User: How does a nanobody grip a mostly helical surface where oily side chains lie among carboxylates that prefer to stay in water? The target is PqqD, a pyrroloquinoline quinone biosynthesis protein from an FCB group bacterium.

Target sequence: MEKLEYAKGVVFRREPAGGILFNIDTGDLQVTEGVAFGICDMIDSGKNRAEILSELKKHYPEEQGLEQDLDDFIKELKEKGALV

Starting nanobody: QVQLQESGGGLVQAGGSLRLSCAASGGTLEIANMAWFRQAPGKAREFAAGILWSTGDTDYEDSVKGRFTISRDNAKNTMYLQMNSLKPEDTAVYYCAAKRLYSTRVTRDEDKYYYWGKGTQVTVSS

This is the structural model for those sequences.
């Protein structure tokens, strides 16, 4: 379930200060920092939703709303055409 | 975990001004979104103003737009609400709220804010 793949033409680049999600076809660019960078990095590394959520819970064991925030972020990336 | 403490509430005459502060402690600069909600007597709590911590982007409920200004001080982990041209309708308990992990925009949805202060009373007399 919940395989996450960047759309064709979307590239994730790691930079010293964070990450850049770039659509080669449209020229759209999104800077990622903090947790958003971590999620994008894990997607780029081939992790699925369940694995990403597990890592978030490991790093933020007492934080509320992890699953909702992850799903909201995934939904946003799909709406922008960054994820398939 | 992040703890939120409001201050700056009080009694003010209509047309006056107040500045609310919300100090965040126990957390880091990883706060994603902070907002002010308010609850008038006998009414549901509602969004007033919010700020995206990373960018400083702001959003305002229509009835306060142009009169209230939300801001942040990253060095102090503190959010402010400058309230000008106050009206009796602005009388409410004002709550500071925070969403810590991730946000690309300010959300008005109360359910997305997981950390809350105890509230500070603002009373505007006519």
């Amino acid at each position: 379930m919940e395989k996450l793949e960047y759309a064709k033409g979307v590239v994730f680049r790691r930079e010293p200060a964070g990450g850049i999600l770039f659509n080669i076809d449209t020229g759209d660019l999104q800077v990622t920092e903090g947790v958003a960078f971590g999620i994008c990095d894990m997607i780029d590394s081939g992790k699925n939703r369940a694995e990403i959520l597990s890592e978030l819970k490991k790093h933020y064991p007492e934080e509320q709303g992890l699953e909702q925030d992850l799903d909201d972020f995934i939904k946003e990336l799909k709406e922008k055409g960054a994820l398939v | 975990q992040v703890q939120l403490q409001e201050s700056g509430g009080g009694l003010v005459q209509a047309g006056g001004s107040l500045r609310l502060s919300c100090a965040a402690s126990g957390g880091t600069l990883e706060i994603a979104n902070m907002a002010w909600f308010r609850q008038a007597p006998g009414k549901a709590r509602e969004f007033a103003a919010g700020i995206l911590w990373s960018t400083g982007d702001t959003d305002y409920e229509d009835s306060v737009k142009g009169r209230f200004t939300i801001s942040r001080d990253n060095a102090k982990n503190t959010m402010y609400l400058q309230m000008n041209s106050l009206k009796p309708e602005d009388t409410a308990v004002y709550y500071c709220a925070a969403k810590r992990l991730y946000s690309t925009r300010v959300t008005r949805d109360e359910d997305k804010y997981y950390y809350w202060g105890k509230g500070t009373q603002v009373t505007v007399s006519s």

Advisor: It has to cover the oily groups without stranding the charges. All structures here are computed, and each effect reflects a model's assessment of the interface rather than a measurement. Numbering runs sequentially along each chain, with no antibody scheme applied.

User: The first step pairs T28D in CDR1 with Y102F in CDR3. What do they do?

Advisor: The start has no reliable placement, so the old contacts are unknown. The pair ranks far better and becomes the reference, the design that further mutations build on. Asp28 makes no lasting contact, while Phe102 nestles among the target's Val35, Ala36, Ile39, Leu56, Asp69, Leu70 and Phe73. Losing a hydroxyl plausibly suits this largely hydrophobic pocket, though neither mutation is tested alone.

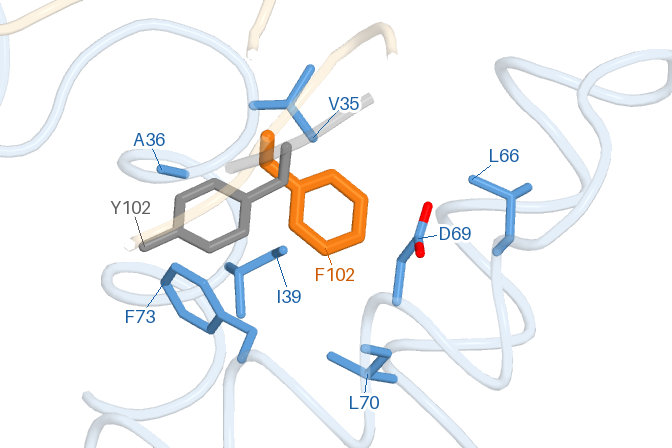
Y102F, with the old side chain gray, the new one orange and target residues blue, including Val35, Ile39, Leu70 and Phe73. The close-ups each come from a single predicted structure, whose polar contacts are dashed; the discussion ignores those that don't recur across predictions.

User: What about S103R, at a CDR3 serine with no consistent target contact?

Advisor: It is predicted to be harmless, ranking about the same, and the reference stays. Arg103 forms salt bridges with the target's Asp72 and Glu76, and hydrogen bonds appear elsewhere. The cost of desolvating those charges may cancel the gain.

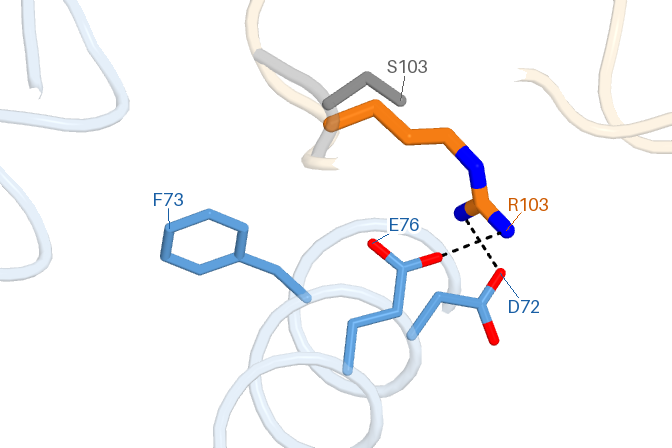
S103R beside the target's Asp72, Phe73 and Glu76.

User: Binder Arg100 forms a salt bridge with target Glu63, and Tyr114 rests against target Gln64 and Gly65. How do R100Y and Y114L fare together?

Advisor: They rank far worse, and the model cannot place the nanobody with confidence. Losing the salt bridge is a plausible cause, but either mutation could be responsible.

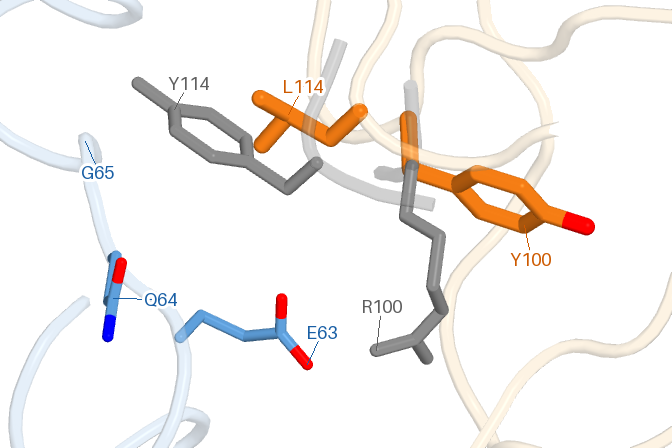
R100Y and Y114L with the target's Glu63, Gln64 and Gly65.

User: And R100I with Y114N, replacing those same contacts?

Advisor: The modelled interface deteriorates sharply, leaving no dependable pose. Isoleucine cannot pair with a carboxylate and asparagine offers less surface than tyrosine, but their effects cannot be separated.

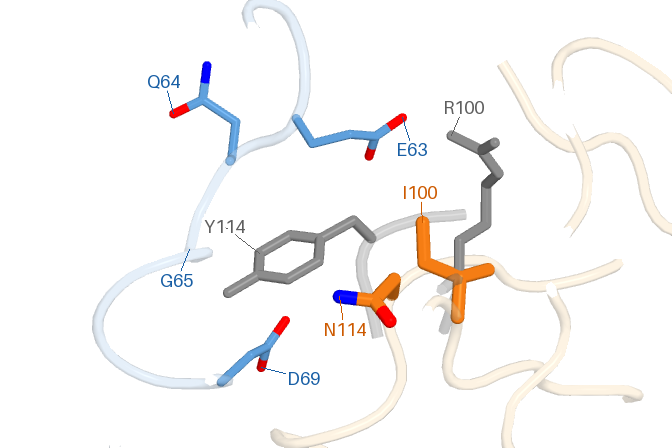
R100I and Y114N with the target's Glu63, Gln64, Gly65 and Asp69.

User: Ala32 in CDR1 has no regular contact with the target. What does A32G do?

Advisor: It is predicted to be very harmful, and the binding mode becomes uncertain. Contacts don't explain this; glycine may loosen the loop.

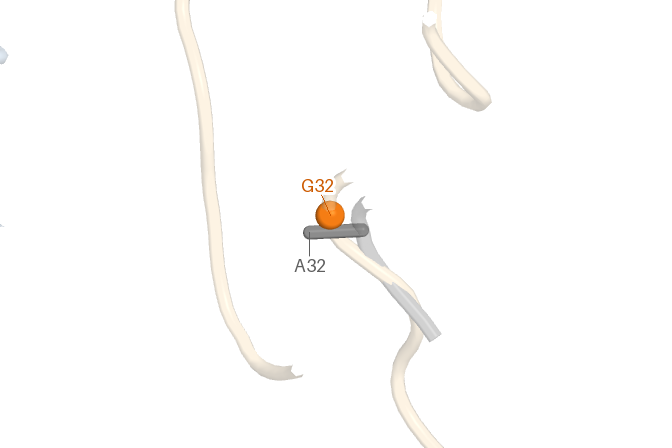
A32G, with no target residue near enough to draw.

User: Binder Leu101 lies against target Val35, Tyr60 and Glu63, and Phe102 occupies the pocket. What happens with L101I and F102W?

Advisor: This pair ranks far worse, with no convincing placement. Tryptophan may be too large for the pocket, or isoleucine's branch near the backbone may fit poorly.

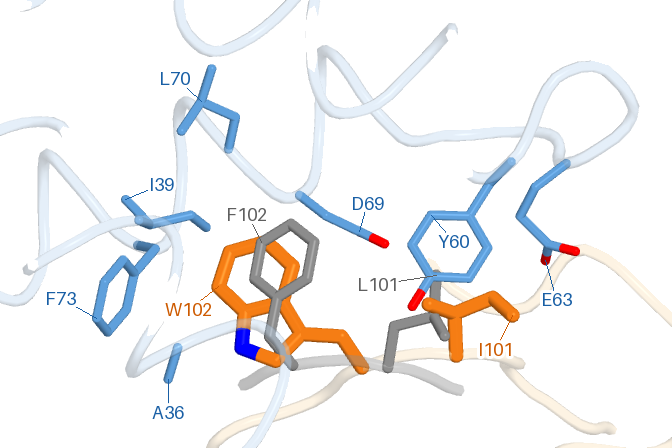
L101I and F102W with target residues including Ile39, Tyr60, Leu70 and Phe73.

User: Lys112 in CDR3 touches target Gln68 and forms a salt bridge with Asp72. How does K112R compare?

Advisor: It is predicted to boost binding and is carried into the reference. Arg112 keeps the same partners, so the contacts alone don't explain the gain. Its flat guanidinium group may meet the carboxylate with better geometry.

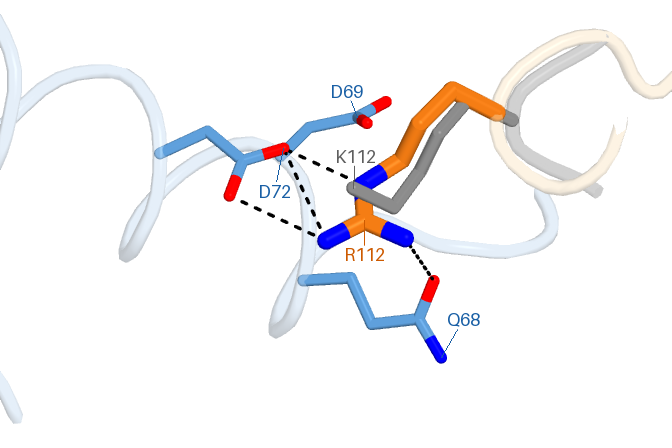
K112R near the target's Gln68, Asp69 and Asp72.

User: Now L101Y with Y114L. Leu101 still touches target Val35, Tyr60 and Glu63, while Tyr114 adds a hydrogen bond to Gln68 to its Gln64 and Gly65 contacts.

Advisor: The modelled interface deteriorates badly. Tyr101 meets target Tyr60 and Leu66 and hydrogen-bonds to Glu63, but leaves Val35; Leu114 only grazes Gln64 and Gly65. The binder's Arg100 and Thr104 also lose packing against Glu63 and Glu76, respectively. The larger ring may displace the loop, though Y114L could contribute.

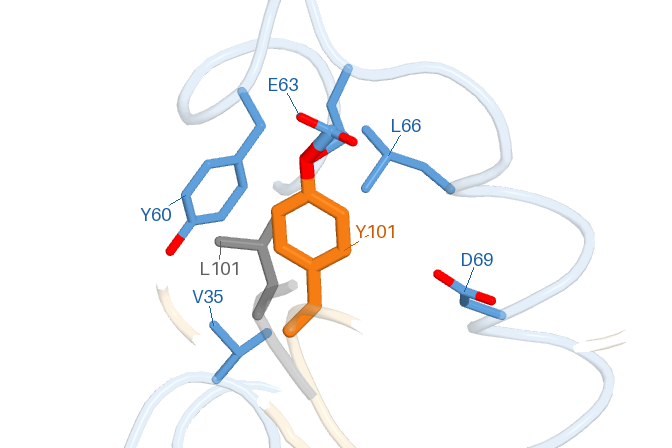
L101Y among the target's Val35, Tyr60, Glu63, Leu66 and Asp69.

User: What about R100D alone, at the arginine paired with target Glu63?

Advisor: It is predicted to diminish binding greatly, and no trustworthy pose remains. Aspartate would bring a like charge toward Glu63. Together with the tyrosine and isoleucine variants, this suggests that the positive charge matters.

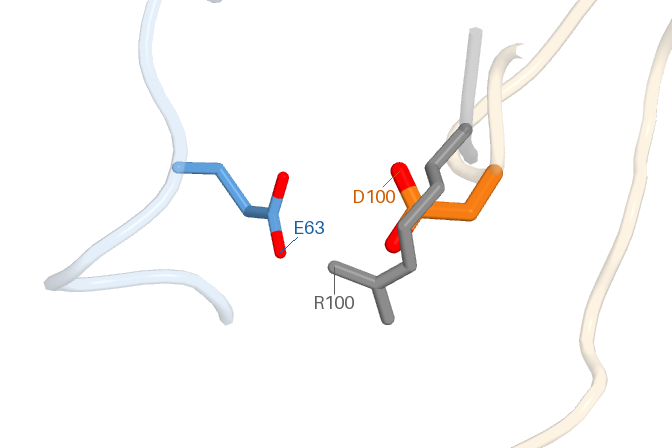
R100D with the target's Glu63.

User: Binder Thr104 touches target Phe73 and hydrogen-bonds to Glu76. How does T104D do?

Advisor: It ranks far worse. Asp104 gains a salt bridge with target Lys80 but sits close to Glu76, and repulsion probably outweighs the new pairing. Within CDR3, Leu101 gains target Leu66 while Phe102 loses Leu56.

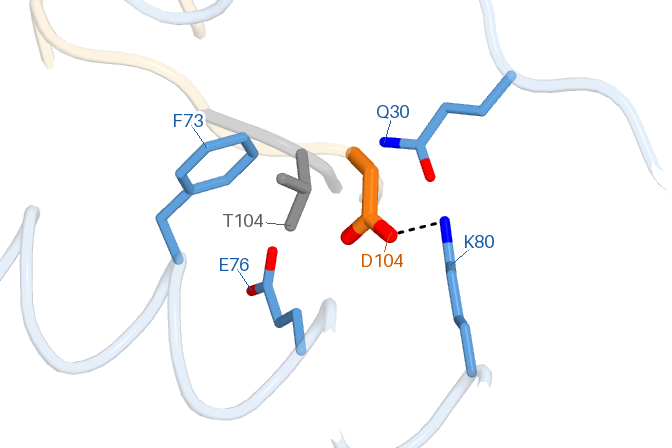
T104D near the target's Gln30, Phe73, Glu76 and Lys80.

User: In CDR2, Ser54 lies against target Glu33. What comes of S54R?

Advisor: The prediction is that it is harmful. Arg54 touches Glu33 without forming a salt bridge, and the binder's Phe102 loses Leu56. The extra bulk may nudge the nanobody out of position.

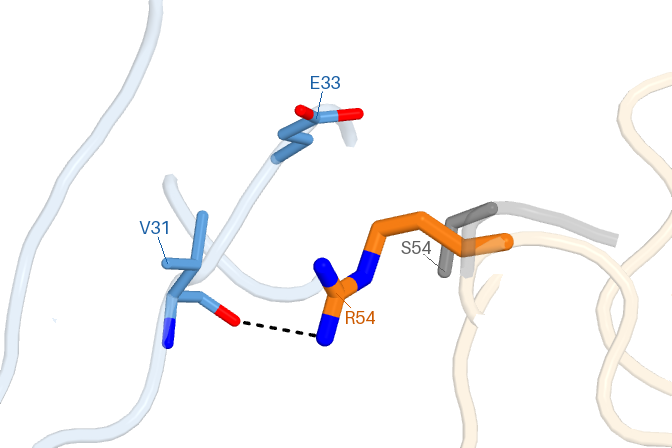
S54R beside the target's Val31 and Glu33.

User: And Y114H on its own, at the tyrosine that contacts target Gln64, Gly65 and Gln68?

Advisor: The modelled interface improves, and His114 joins the reference. It only brushes Gln64, Gly65 and Asp69, and the hydrogen bond to Gln68 is gone. The contacts offer no explanation for the gain, but tyrosine appears dispensable here.

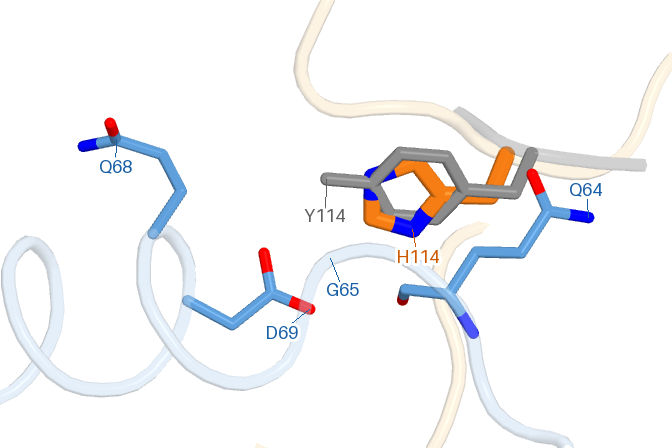
Y114H with the target's Gln64, Gly65, Gln68 and Asp69.

User: Binder Arg112 lies along target Gln68 and Asp72, making a salt bridge with the latter. What does R112F do?

Advisor: It ranks far worse. Phe112 scarcely reaches Asp72, and a neutral ring presumably cannot replace the charge pairing.

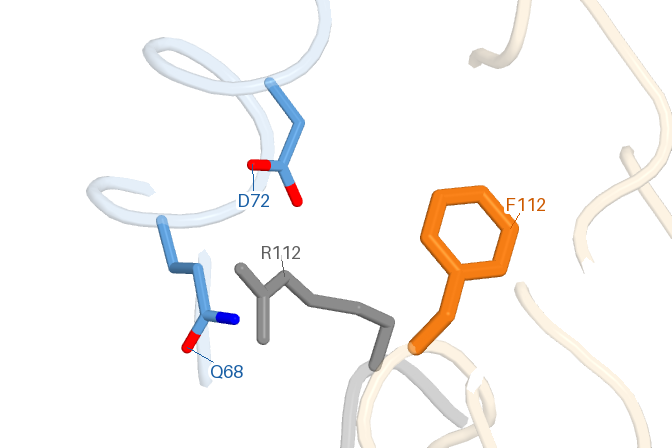
R112F with the target's Gln68 and Asp72.

User: R105T with R112G changes both that arginine and binder Arg105, which forms salt bridges with target Glu76 and Glu79. What follows?

Advisor: The pair is predicted to diminish binding. The nanobody takes a different pose, with Thr105 just skimming Glu76 and Gly112 hardly meeting Asp72. The missing salt bridges probably helped set its orientation.

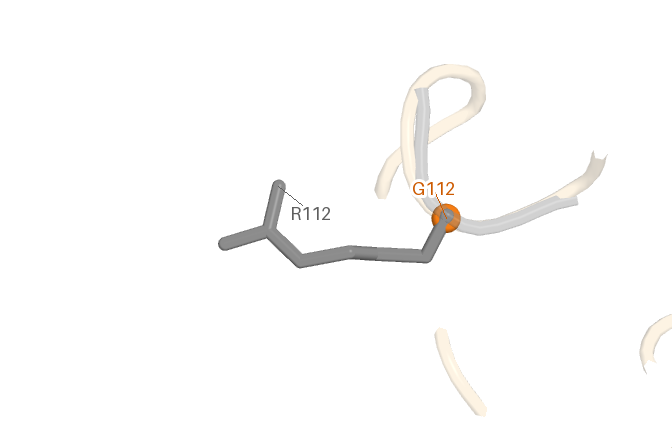
R112G, with the old binder laid onto the new pose and no target residue near enough to draw.

User: What if only Arg105, the partner of Glu76 and Glu79, changes, through R105F?

Advisor: That ranks worse. The pose shifts, and Phe105 makes only a glancing contact with Glu76. This suggests that position 105 contributes in its own right, through charge more than bulk.

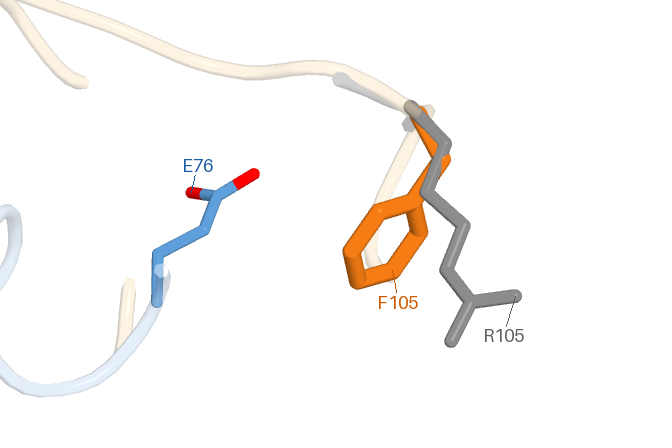
R105F near the target's Glu76, with the old binder laid onto the new pose.

User: How about F102R and R112H, replacing the binder's pocket phenylalanine and its partner for target Asp72?

Advisor: They are predicted to be severely harmful, and the model settles on no credible arrangement. Burying arginine among hydrophobic residues should be costly, and mostly neutral histidine is a poor partner for aspartate. Either might account for it.

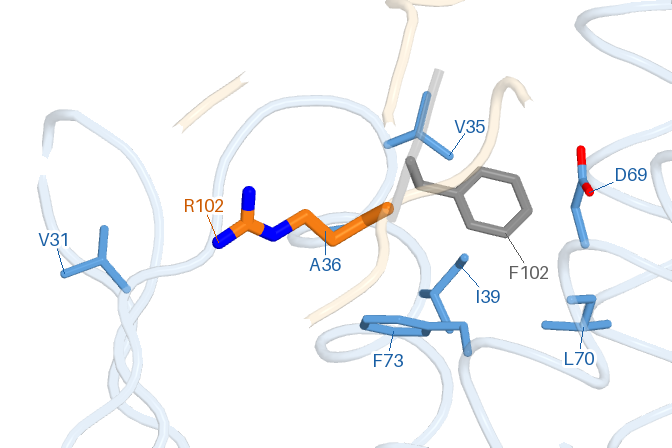
F102R with target residues including Val35, Ile39, Leu70 and Phe73.

User: Consider L101V with T104V. Leu101 touches target Val35, Tyr60 and Glu63; Thr104 touches Phe73 and hydrogen-bonds to Glu76 and, through the backbone, Lys80.

Advisor: The modelled interface deteriorates. Val101 trades Val35 for Leu66, and Val104 keeps only Phe73. The binder's Phe102 loses Leu56 and Leu70, and Arg105 loses packing against Glu76. New contacts, from binder Glu30 to target Tyr60 and Arg112 to Asp69, apparently don't compensate.

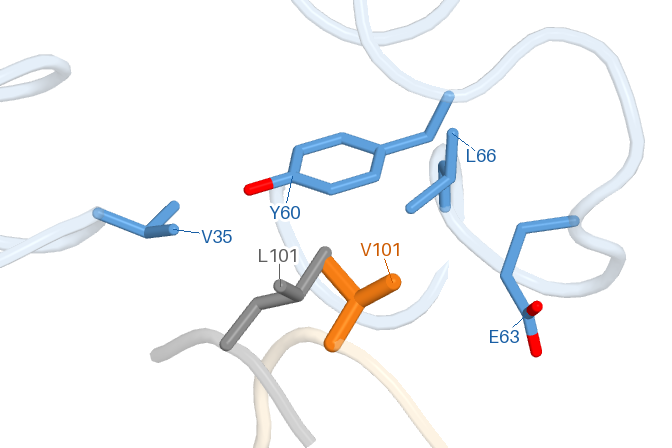
L101V with the target's Val35, Tyr60, Glu63 and Leu66.

User: And L101V alone, changing that same leucine against Val35, Tyr60 and Glu63?

Advisor: It ranks worse too. Val101 retains those partners and adds Leu66, and the Glu30 and Arg112 contacts reappear. Yet Phe102 again loses Leu56 and Leu70, and Thr104 loses its backbone bond to Lys80. Leucine's shape probably helps seat its neighbor in the pocket, which fits the isoleucine and tyrosine variants as well.

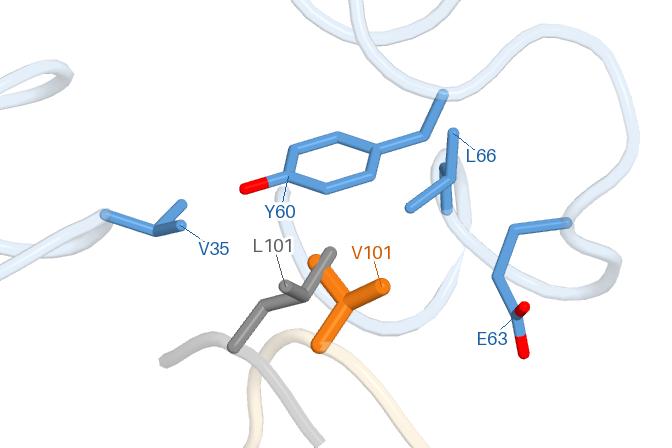
L101V alone, beside the target's Val35, Tyr60, Glu63 and Leu66.

User: Which design comes out best overall?

Advisor: The reference carrying T28D, Y102F, K112R and Y114H ranks far better than the start. Its predicted interface is moderately confident, and whether it really binds is unknown.

Final sequence: QVQLQESGGGLVQAGGSLRLSCAASGGDLEIANMAWFRQAPGKAREFAAGILWSTGDTDYEDSVKGRFTISRDNAKNTMYLQMNSLKPEDTAVYYCAAKRLFSTRVTRDEDRYHYWGKGTQVTVSS

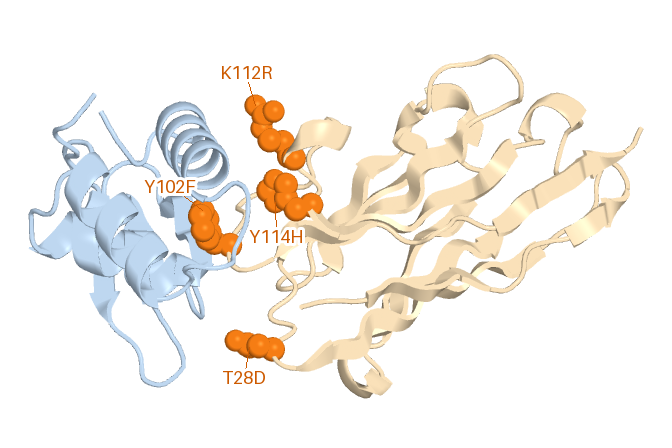
The whole final complex, with the target pale blue, the binder pale orange and side chains that differ from the start as orange spheres.

User: So what does this target want from a binder?

Advisor: The predictions favor a CDR3 with a hydrophobic center and a positively charged rim. Phe102 fills the pocket around the target's Val35, Ile39, Leu56, Leu70 and Phe73, with Leu101 beside it against Tyr60. Around them, binder Arg100 pairs with target Glu63, Arg105 with Glu76 and Glu79, and Arg112 with Asp72, where arginine outranks lysine. Binder Lys99 also pairs with Asp69 and Tyr115 hydrogen-bonds to Glu63, though neither is varied.

The models also favor small, neutral, polar threonine at binder position 104, histidine over tyrosine at 114, and alanine over glycine at 32. They disfavor acidic side chains at 100 or 104, removing the rim's arginine charges, and reshaping Leu101 or Phe102, although the evidence at 102 comes only from paired mutations. Extra positive charge is no general remedy: arginine brings no gain at 103 and is predicted to be harmful at 54.